Nanobody variants against a methyltransferase DNA binding domain protein

The target is Methylated-DNA-[protein]-cysteine S-methyltransferase DNA binding domain-containing protein.

Target sequence: MKSWNDRLSTPGINGVKPTPRTMADVVEGQPMLVPTARQVDDFIRSIPEGIDMDVRALRTALAVEHGAEVTCPVTIGYHLRTVAEAANEDLQRGMALSDVAPFWRVLDAKTPTTKKLSFGAEFVAAQRKREGLKP

Starting nanobody, numbered sequentially like the target: QGQLVESGGGLVQPGGSLRLSCADAGDIFDNDVLAWYRQAPGKERELVARIISGSMIKYADFVKGRFTISRDNAKSTLYLQMNSLKPEDTAMYYCARFTARSGEPSKSYWGQGTRVTVSA

Modelled complex:
Amino acid sequence: MKSWNDRLSTPGINGVKPTPRTMADVVEGQPMLVPTARQVDDFIRSIPEGIDMDVRALRTALAVEHGAEVTCPVTIGYHLRTVAEAANEDLQRGMALSDVAPFWRVLDAKTPTTKKLSFGAEFVAAQRKREGLKP
Amino acid sequence: QGQLVESGGGLVQPGGSLRLSCADAGDIFDNDVLAWYRQAPGKERELVARIISGSMIKYADFVKGRFTISRDNAKSTLYLQMNSLKPEDTAMYYCARFTARSGEPSKSYWGQGTRVTVSA
Repeated sequence: MKSWNDRLSTPGINGVKPTPRTMADVVEGQPMLVPTARQVDDFIRSIPEGIDMDVRALRTALAVEHGAEVTCPVTIGYHLRTVAEAANEDLQRGMALSDVAPFWRVLDAKTPTTKKLSFGAEFVAAQRKREGLKP
Repeated sequence: QGQLVESGGGLVQPGGSLRLSCADAGDIFDNDVLAWYRQAPGKERELVARIISGSMIKYADFVKGRFTISRDNAKSTLYLQMNSLKPEDTAMYYCARFTARSGEPSKSYWGQGTRVTVSA
């Protein structure tokens, strides 16, 4: 069984391609980034303490950085979970909170991914409160 | 609909400096991505720098410390300070604002560009 950190390091299908069909907030034909989990993790690690970055803003920033207009709304959800679960593995191995990906600066109580976390949504709420962010 | 207007381009000798400005007629929100792009003749448009929330800055590799992106919150103005200019920096420079709002499609707003020419 692959660890979450192993999944984080596995690129899978990725790159910029035309959006295949209109869905959610993306439109057919727009250059669309299919990000890797590593790209999502790297971006999240760049978010300073006290900054609130919602998922749509994260997707916009990734698209901008990688020469696209939009970011795939489906794969971003999988990668957000991978990043959060991998950070939890790091914490369980004794890493300091300041050394793990600060996924709580993107995930909040309303984010669908937060409800899927194996370690529960209360951790997210606690870290957001500690940094002065809304639950 | 925000309106973006670039200024500050011109002709400069190698090693010189220019400061580009981008005025935004609309309000800028915390999570908007503000960026400078450039497009040289015969080349694809490329990101030069972006700034998010006034503090999260990223530069393209070719910048190598020569350019500085900044924002004046009081004036709603984005800047690009360009130092140690080289002939390969010759391009049309564009500012852009990318918005992401809950319940709304992502939108991009672009200026019309300001020309920078670096030649002897």

All structures and binding effects here come from computation, not measurement.

Problem: What does Arg101Tyr, in the binder's CDR3, do to the starting design?

Solution: It is predicted to weaken binding, so the start remains the running best. Arg101 only grazes target Arg56, while Tyr101 hydrogen-bonds to it through the backbone. These contacts do not explain the loss.

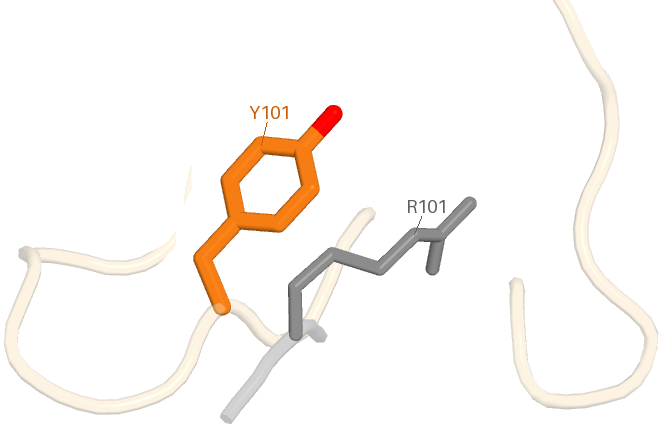
Arg101Tyr, with the old side chain gray and the new one orange; target residues, blue in close-ups, are too distant to appear. Dashes in these pictures mark polar contacts in a single prediction; the text goes by what most predictions agree on, which may be fewer bonds.

Problem: How does Arg50Gly+Phe98Ile, spanning CDR2 and CDR3, fare?

Solution: The calculation strongly disfavors it, and it is dropped. Binder Arg50 had formed a salt bridge with target Glu65, and binder Phe98 had rested against target Val64. The variant cannot be placed reliably on the target. Losing the charge pair is a plausible cause, but neither change is tested alone.

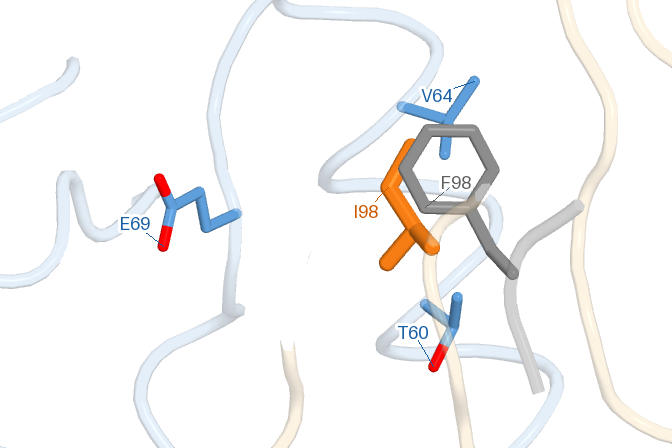
Phe98Ile beside target Thr60, Val64 and Glu69.

Problem: What follows from Phe98Thr+Gly103Trp in CDR3?

Solution: Predicted affinity is about the same, and the running best stands. Thr98 keeps the contact with target Val64 and adds Thr60, while Trp103, like the glycine, only brushes target Arg56. New hydrogen bonds from binder Tyr37 and Ser102 bring no net benefit.

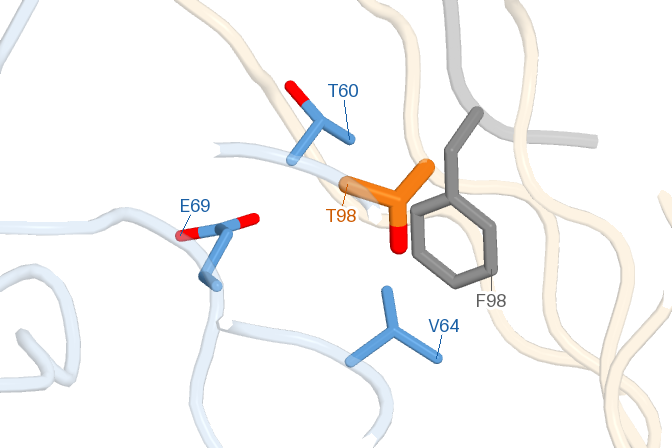
Phe98Thr with target Thr60, Val64 and Glu69.

Problem: Does Gly103Phe in CDR3 make a difference?

Solution: The calculation is essentially indifferent, so glycine stays. Either residue merely skims target Arg56, which suggests that a ring here finds little surface to cover.

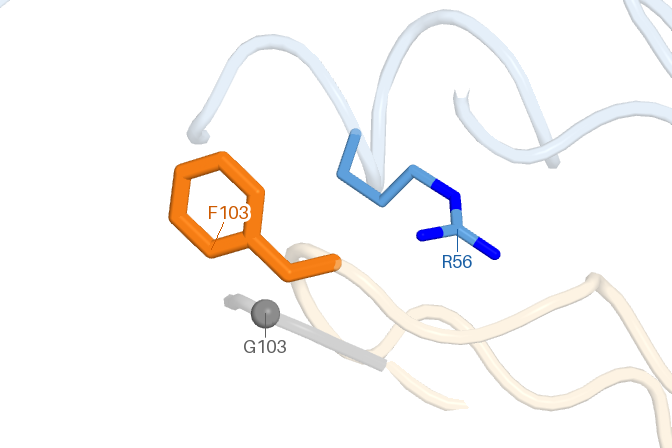
Gly103Phe near target Arg56.

Problem: What is the effect of Met56Phe in CDR2?

Solution: It is expected to enhance affinity, and the variant becomes the running best. The methionine lay against a hydrophobic patch formed by target Phe43, Ile47, Pro48 and Met53. Phenylalanine keeps those contacts and reaches target Ser46, so a broad, rigid ring probably covers the patch better. Elsewhere, binder Ser106 and Ser108 gain hydrogen bonds to target Gln30 and Glu69, respectively.

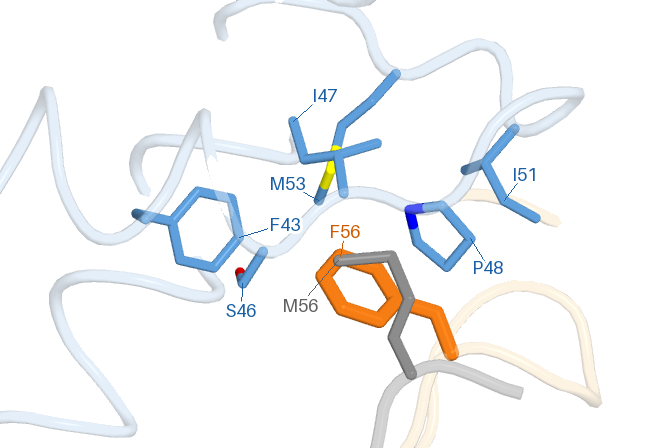
Met56Phe among target Phe43, Ser46, Ile47, Pro48, Ile51 and Met53.

Problem: How does Phe56Val+Glu104Asn, in CDR2 and CDR3, compare?

Solution: It is expected to be a far weaker binder and is discarded. Val56 reaches only Met53 of the target patch. Asn104 lacks the backbone hydrogen bond that Glu104 made to target Arg56. The binder also shifts, and its Lys58 loses a salt bridge to target Glu65. Valine is probably too short for the patch, though the two effects are not separated.

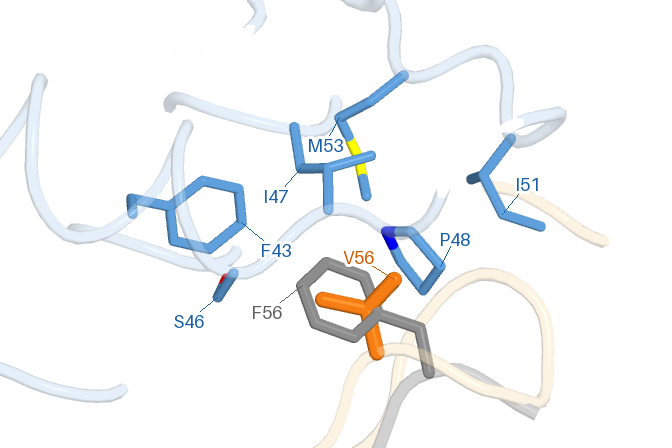
Phe56Val with target Phe43, Ser46, Ile47, Pro48, Ile51 and Met53.

Problem: What happens when Glu104Arg reverses a charge in CDR3?

Solution: Predicted binding hardly moves, and glutamate is retained. The backbone hydrogen bond to target Arg56 gives way to glancing contact with target Asp25 and Arg56. Neither that bond nor the negative charge seems essential.

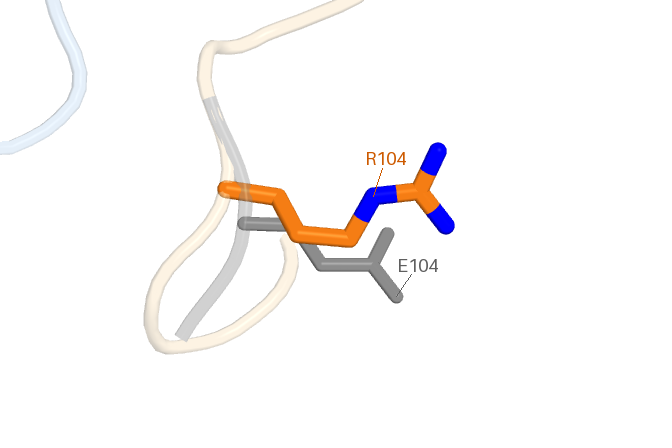
Glu104Arg, with no target residue near enough to draw.

Problem: What does Phe98Met do in CDR3?

Solution: The complex is predicted to be about as stable, so the running best stays. The phenylalanine touches target Thr60, Val64 and Glu69 in this design. Methionine keeps only the Val64 contact, and binder Ser108 loses its hydrogen bond to target Glu69. An aromatic ring therefore appears optional here.

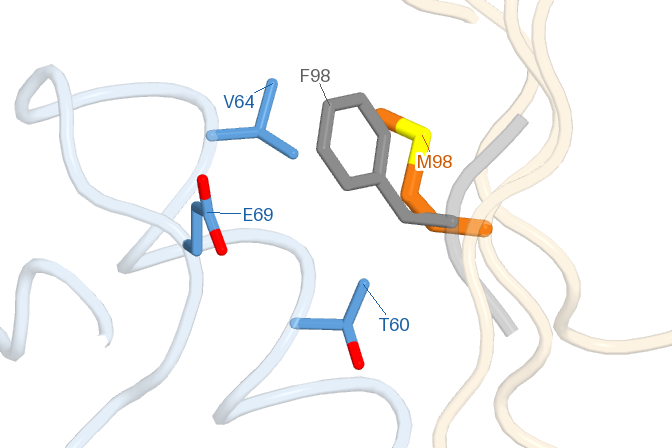
Phe98Met beside target Thr60, Val64 and Glu69.

Problem: How does the calculation treat Ile57Pro+Lys107Arg, in CDR2 and CDR3?

Solution: The pair is favored by the calculation, and both changes carry forward. Neither position holds a lasting contact with the target before or after, although binder Arg50 now nestles against its salt-bridge partner, target Glu65. Proline restricts the backbone and might steady CDR2, but direct contacts do not explain the gain, and neither change can be credited alone.

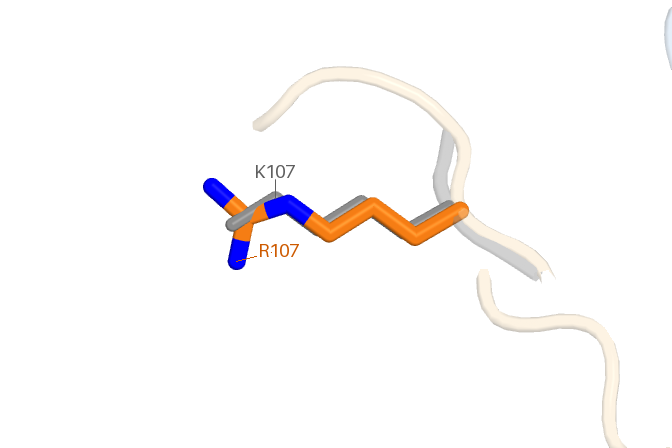
Lys107Arg, with no target residue close enough to show.

Problem: What comes of Phe56Trp in CDR2?

Solution: It is predicted to strengthen binding and joins the running best. Tryptophan preserves the phenylalanine's contacts and extends to target Ile51, so its larger ring system probably buries more of the hydrophobic patch. Binder Lys58 gains a hydrogen bond to target Ser46. Target Thr60 also picks up a backbone hydrogen bond from binder Thr99 and contact with binder Ala100.

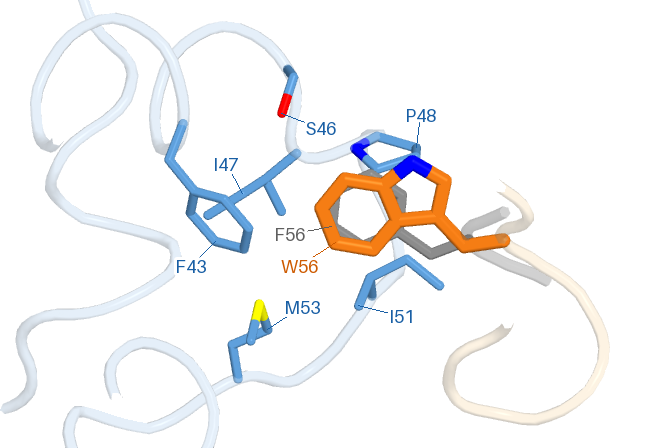
Phe56Trp among target Phe43, Ser46, Ile47, Pro48, Ile51 and Met53.

Problem: How does Ala100Trp+Pro105Trp in CDR3 affect the complex?

Solution: It is predicted to destabilize the complex and is not kept. Trp105 spreads over target Thr22 and Ala24 through Val27, where proline made little contact. Trp100 leans on target Arg56, giving up alanine's contacts with target Ala57 and Thr60. Binder Thr99 and Arg101 lose backbone hydrogen bonds to target Thr60 and Arg56, respectively, and binder Trp56 parts from target Ile51. The added bulk may disturb a close fit that is worth more than the new surface.

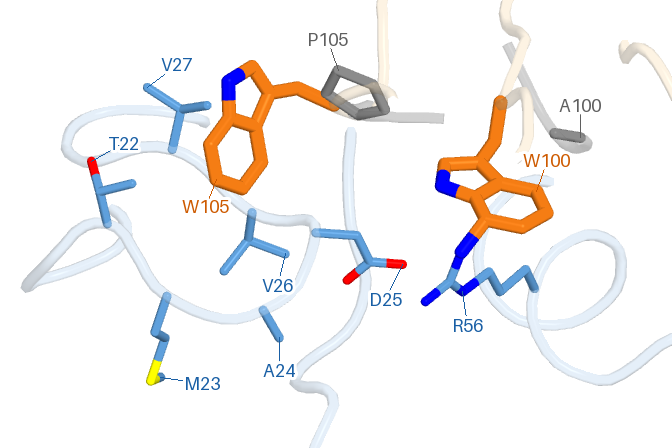
Ala100Trp+Pro105Trp with target Thr22 through Val27 and Arg56.

Problem: What is the result of Trp56Val+Lys58Tyr in CDR2?

Solution: Affinity is expected to be greatly reduced, and the running best stands. Val56 leaves the patch, apart from faint contact with target Pro48. Tyr58 still lies against target Glu65 but lacks lysine's salt bridge to it and its hydrogen bond to target Ser46. Binder Val33 also separates from target Val64. Both hydrophobic cover and charge pairing are lost, and either could contribute.

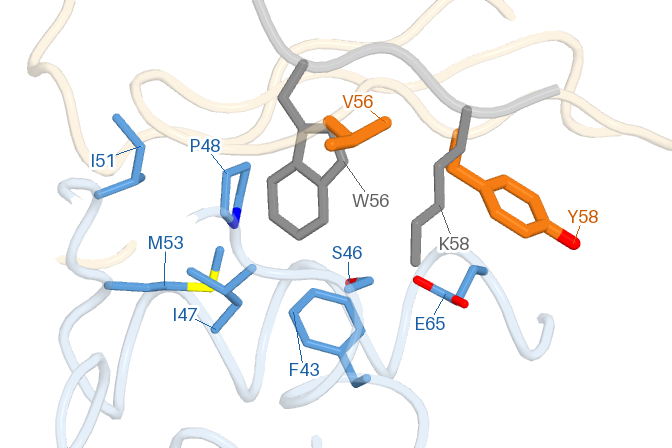
Trp56Val+Lys58Tyr with target Phe43, Ser46, Ile47, Pro48, Ile51, Met53 and Glu65.

Problem: Where does Ala100Glu+Ser106Gln in CDR3 leave the binder?

Solution: The variant is disfavored by the calculation and set aside. Glu100 forms a salt bridge with target Arg56 but sits near the like charge of target Asp54. Ser106 had hydrogen-bonded to target Asp25, Gln30 and Arg56, whereas Gln106 touches target Thr60 and bonds to the backbone of target Glu69. Repulsion and the lost serine network may together outweigh the new salt bridge.

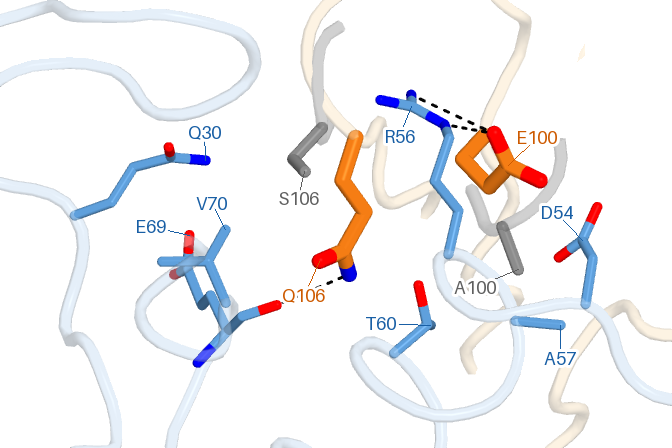
Ala100Glu+Ser106Gln with target Gln30, Asp54, Arg56, Ala57, Thr60, Glu69 and Val70.

Problem: How does Phe98Tyr+Arg101Lys in CDR3 perform?

Solution: Expected affinity is roughly unchanged, and neither change is adopted. Tyr98 retains contact with target Val64 and Glu69 and adds Thr60. Lys101 makes the same backbone hydrogen bond to target Arg56 that arginine makes in the running best. Both changes largely conserve the chemistry, which may be why they matter little.

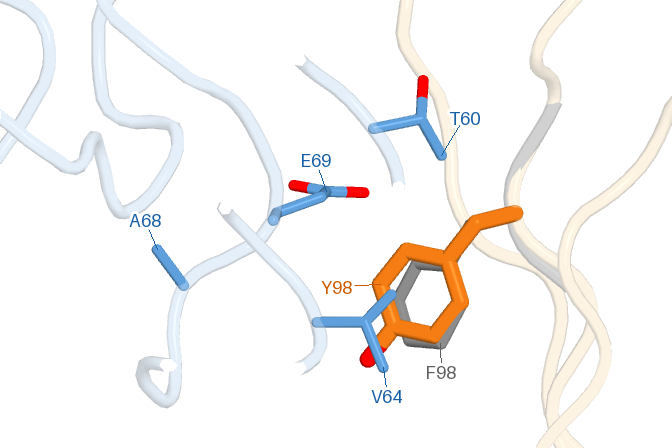
Phe98Tyr beside target Thr60, Val64, Ala68 and Glu69.

Problem: What about Phe98Leu+Glu104Leu in CDR3?

Solution: The pair is predicted to weaken binding and is dropped. Leu98 keeps target Val64 but loses Glu69, and Leu104 lacks the backbone hydrogen bond to target Arg56. Similar losses were tolerated separately in earlier variants. The cost may come from combining them, or from binder Thr99 and Ala100 losing their hold on target Thr60.

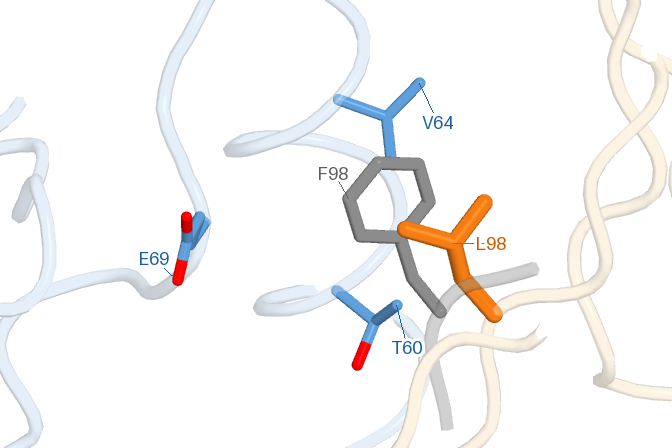
Phe98Leu with target Thr60, Val64 and Glu69.

The best design overall carries Met56Trp+Ile57Pro+Lys107Arg. It is expected to be a far stronger binder than the start, and its interface is modelled with confidence.

Final sequence: QGQLVESGGGLVQPGGSLRLSCADAGDIFDNDVLAWYRQAPGKERELVARIISGSWPKYADFVKGRFTISRDNAKSTLYLQMNSLKPEDTAMYYCARFTARSGEPSRSYWGQGTRVTVSA

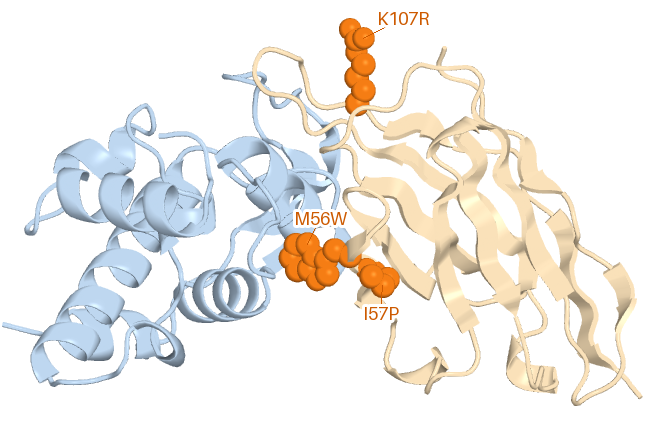
The whole final complex, with the target pale blue, the binder pale orange and side chains that differ from the start as orange spheres.

Against this target, the predictions most clearly favor a large aromatic side chain at binder position 56, covering the patch around target Phe43, Ile47, Pro48, Ile51 and Met53. Tryptophan ranks above phenylalanine, which ranks above methionine. They also favor keeping the positive charges of binder Arg50 and Lys58 beside target Glu65, though these were only altered alongside other changes. Binder Pro57 and Arg107 are favored as a pair, without steady contacts of their own.

In the favored design, the nonpolar binder residues Val33, Leu47 and Phe98 meet target Val64, and position 98 tolerates some variety. The small binder residues Ala100 and Ser106 seem to suit a CDR3 held close by hydrogen bonds to target Asp25, Gln30, Arg56 and Thr60.

The disfavored combinations include those that put valine at binder position 56, remove a positive partner of target Glu65, or enlarge binder Ala100 together with Pro105 or Ser106. Tyrosine at binder position 101 and paired leucines at 98 and 104 are also predicted to cost affinity.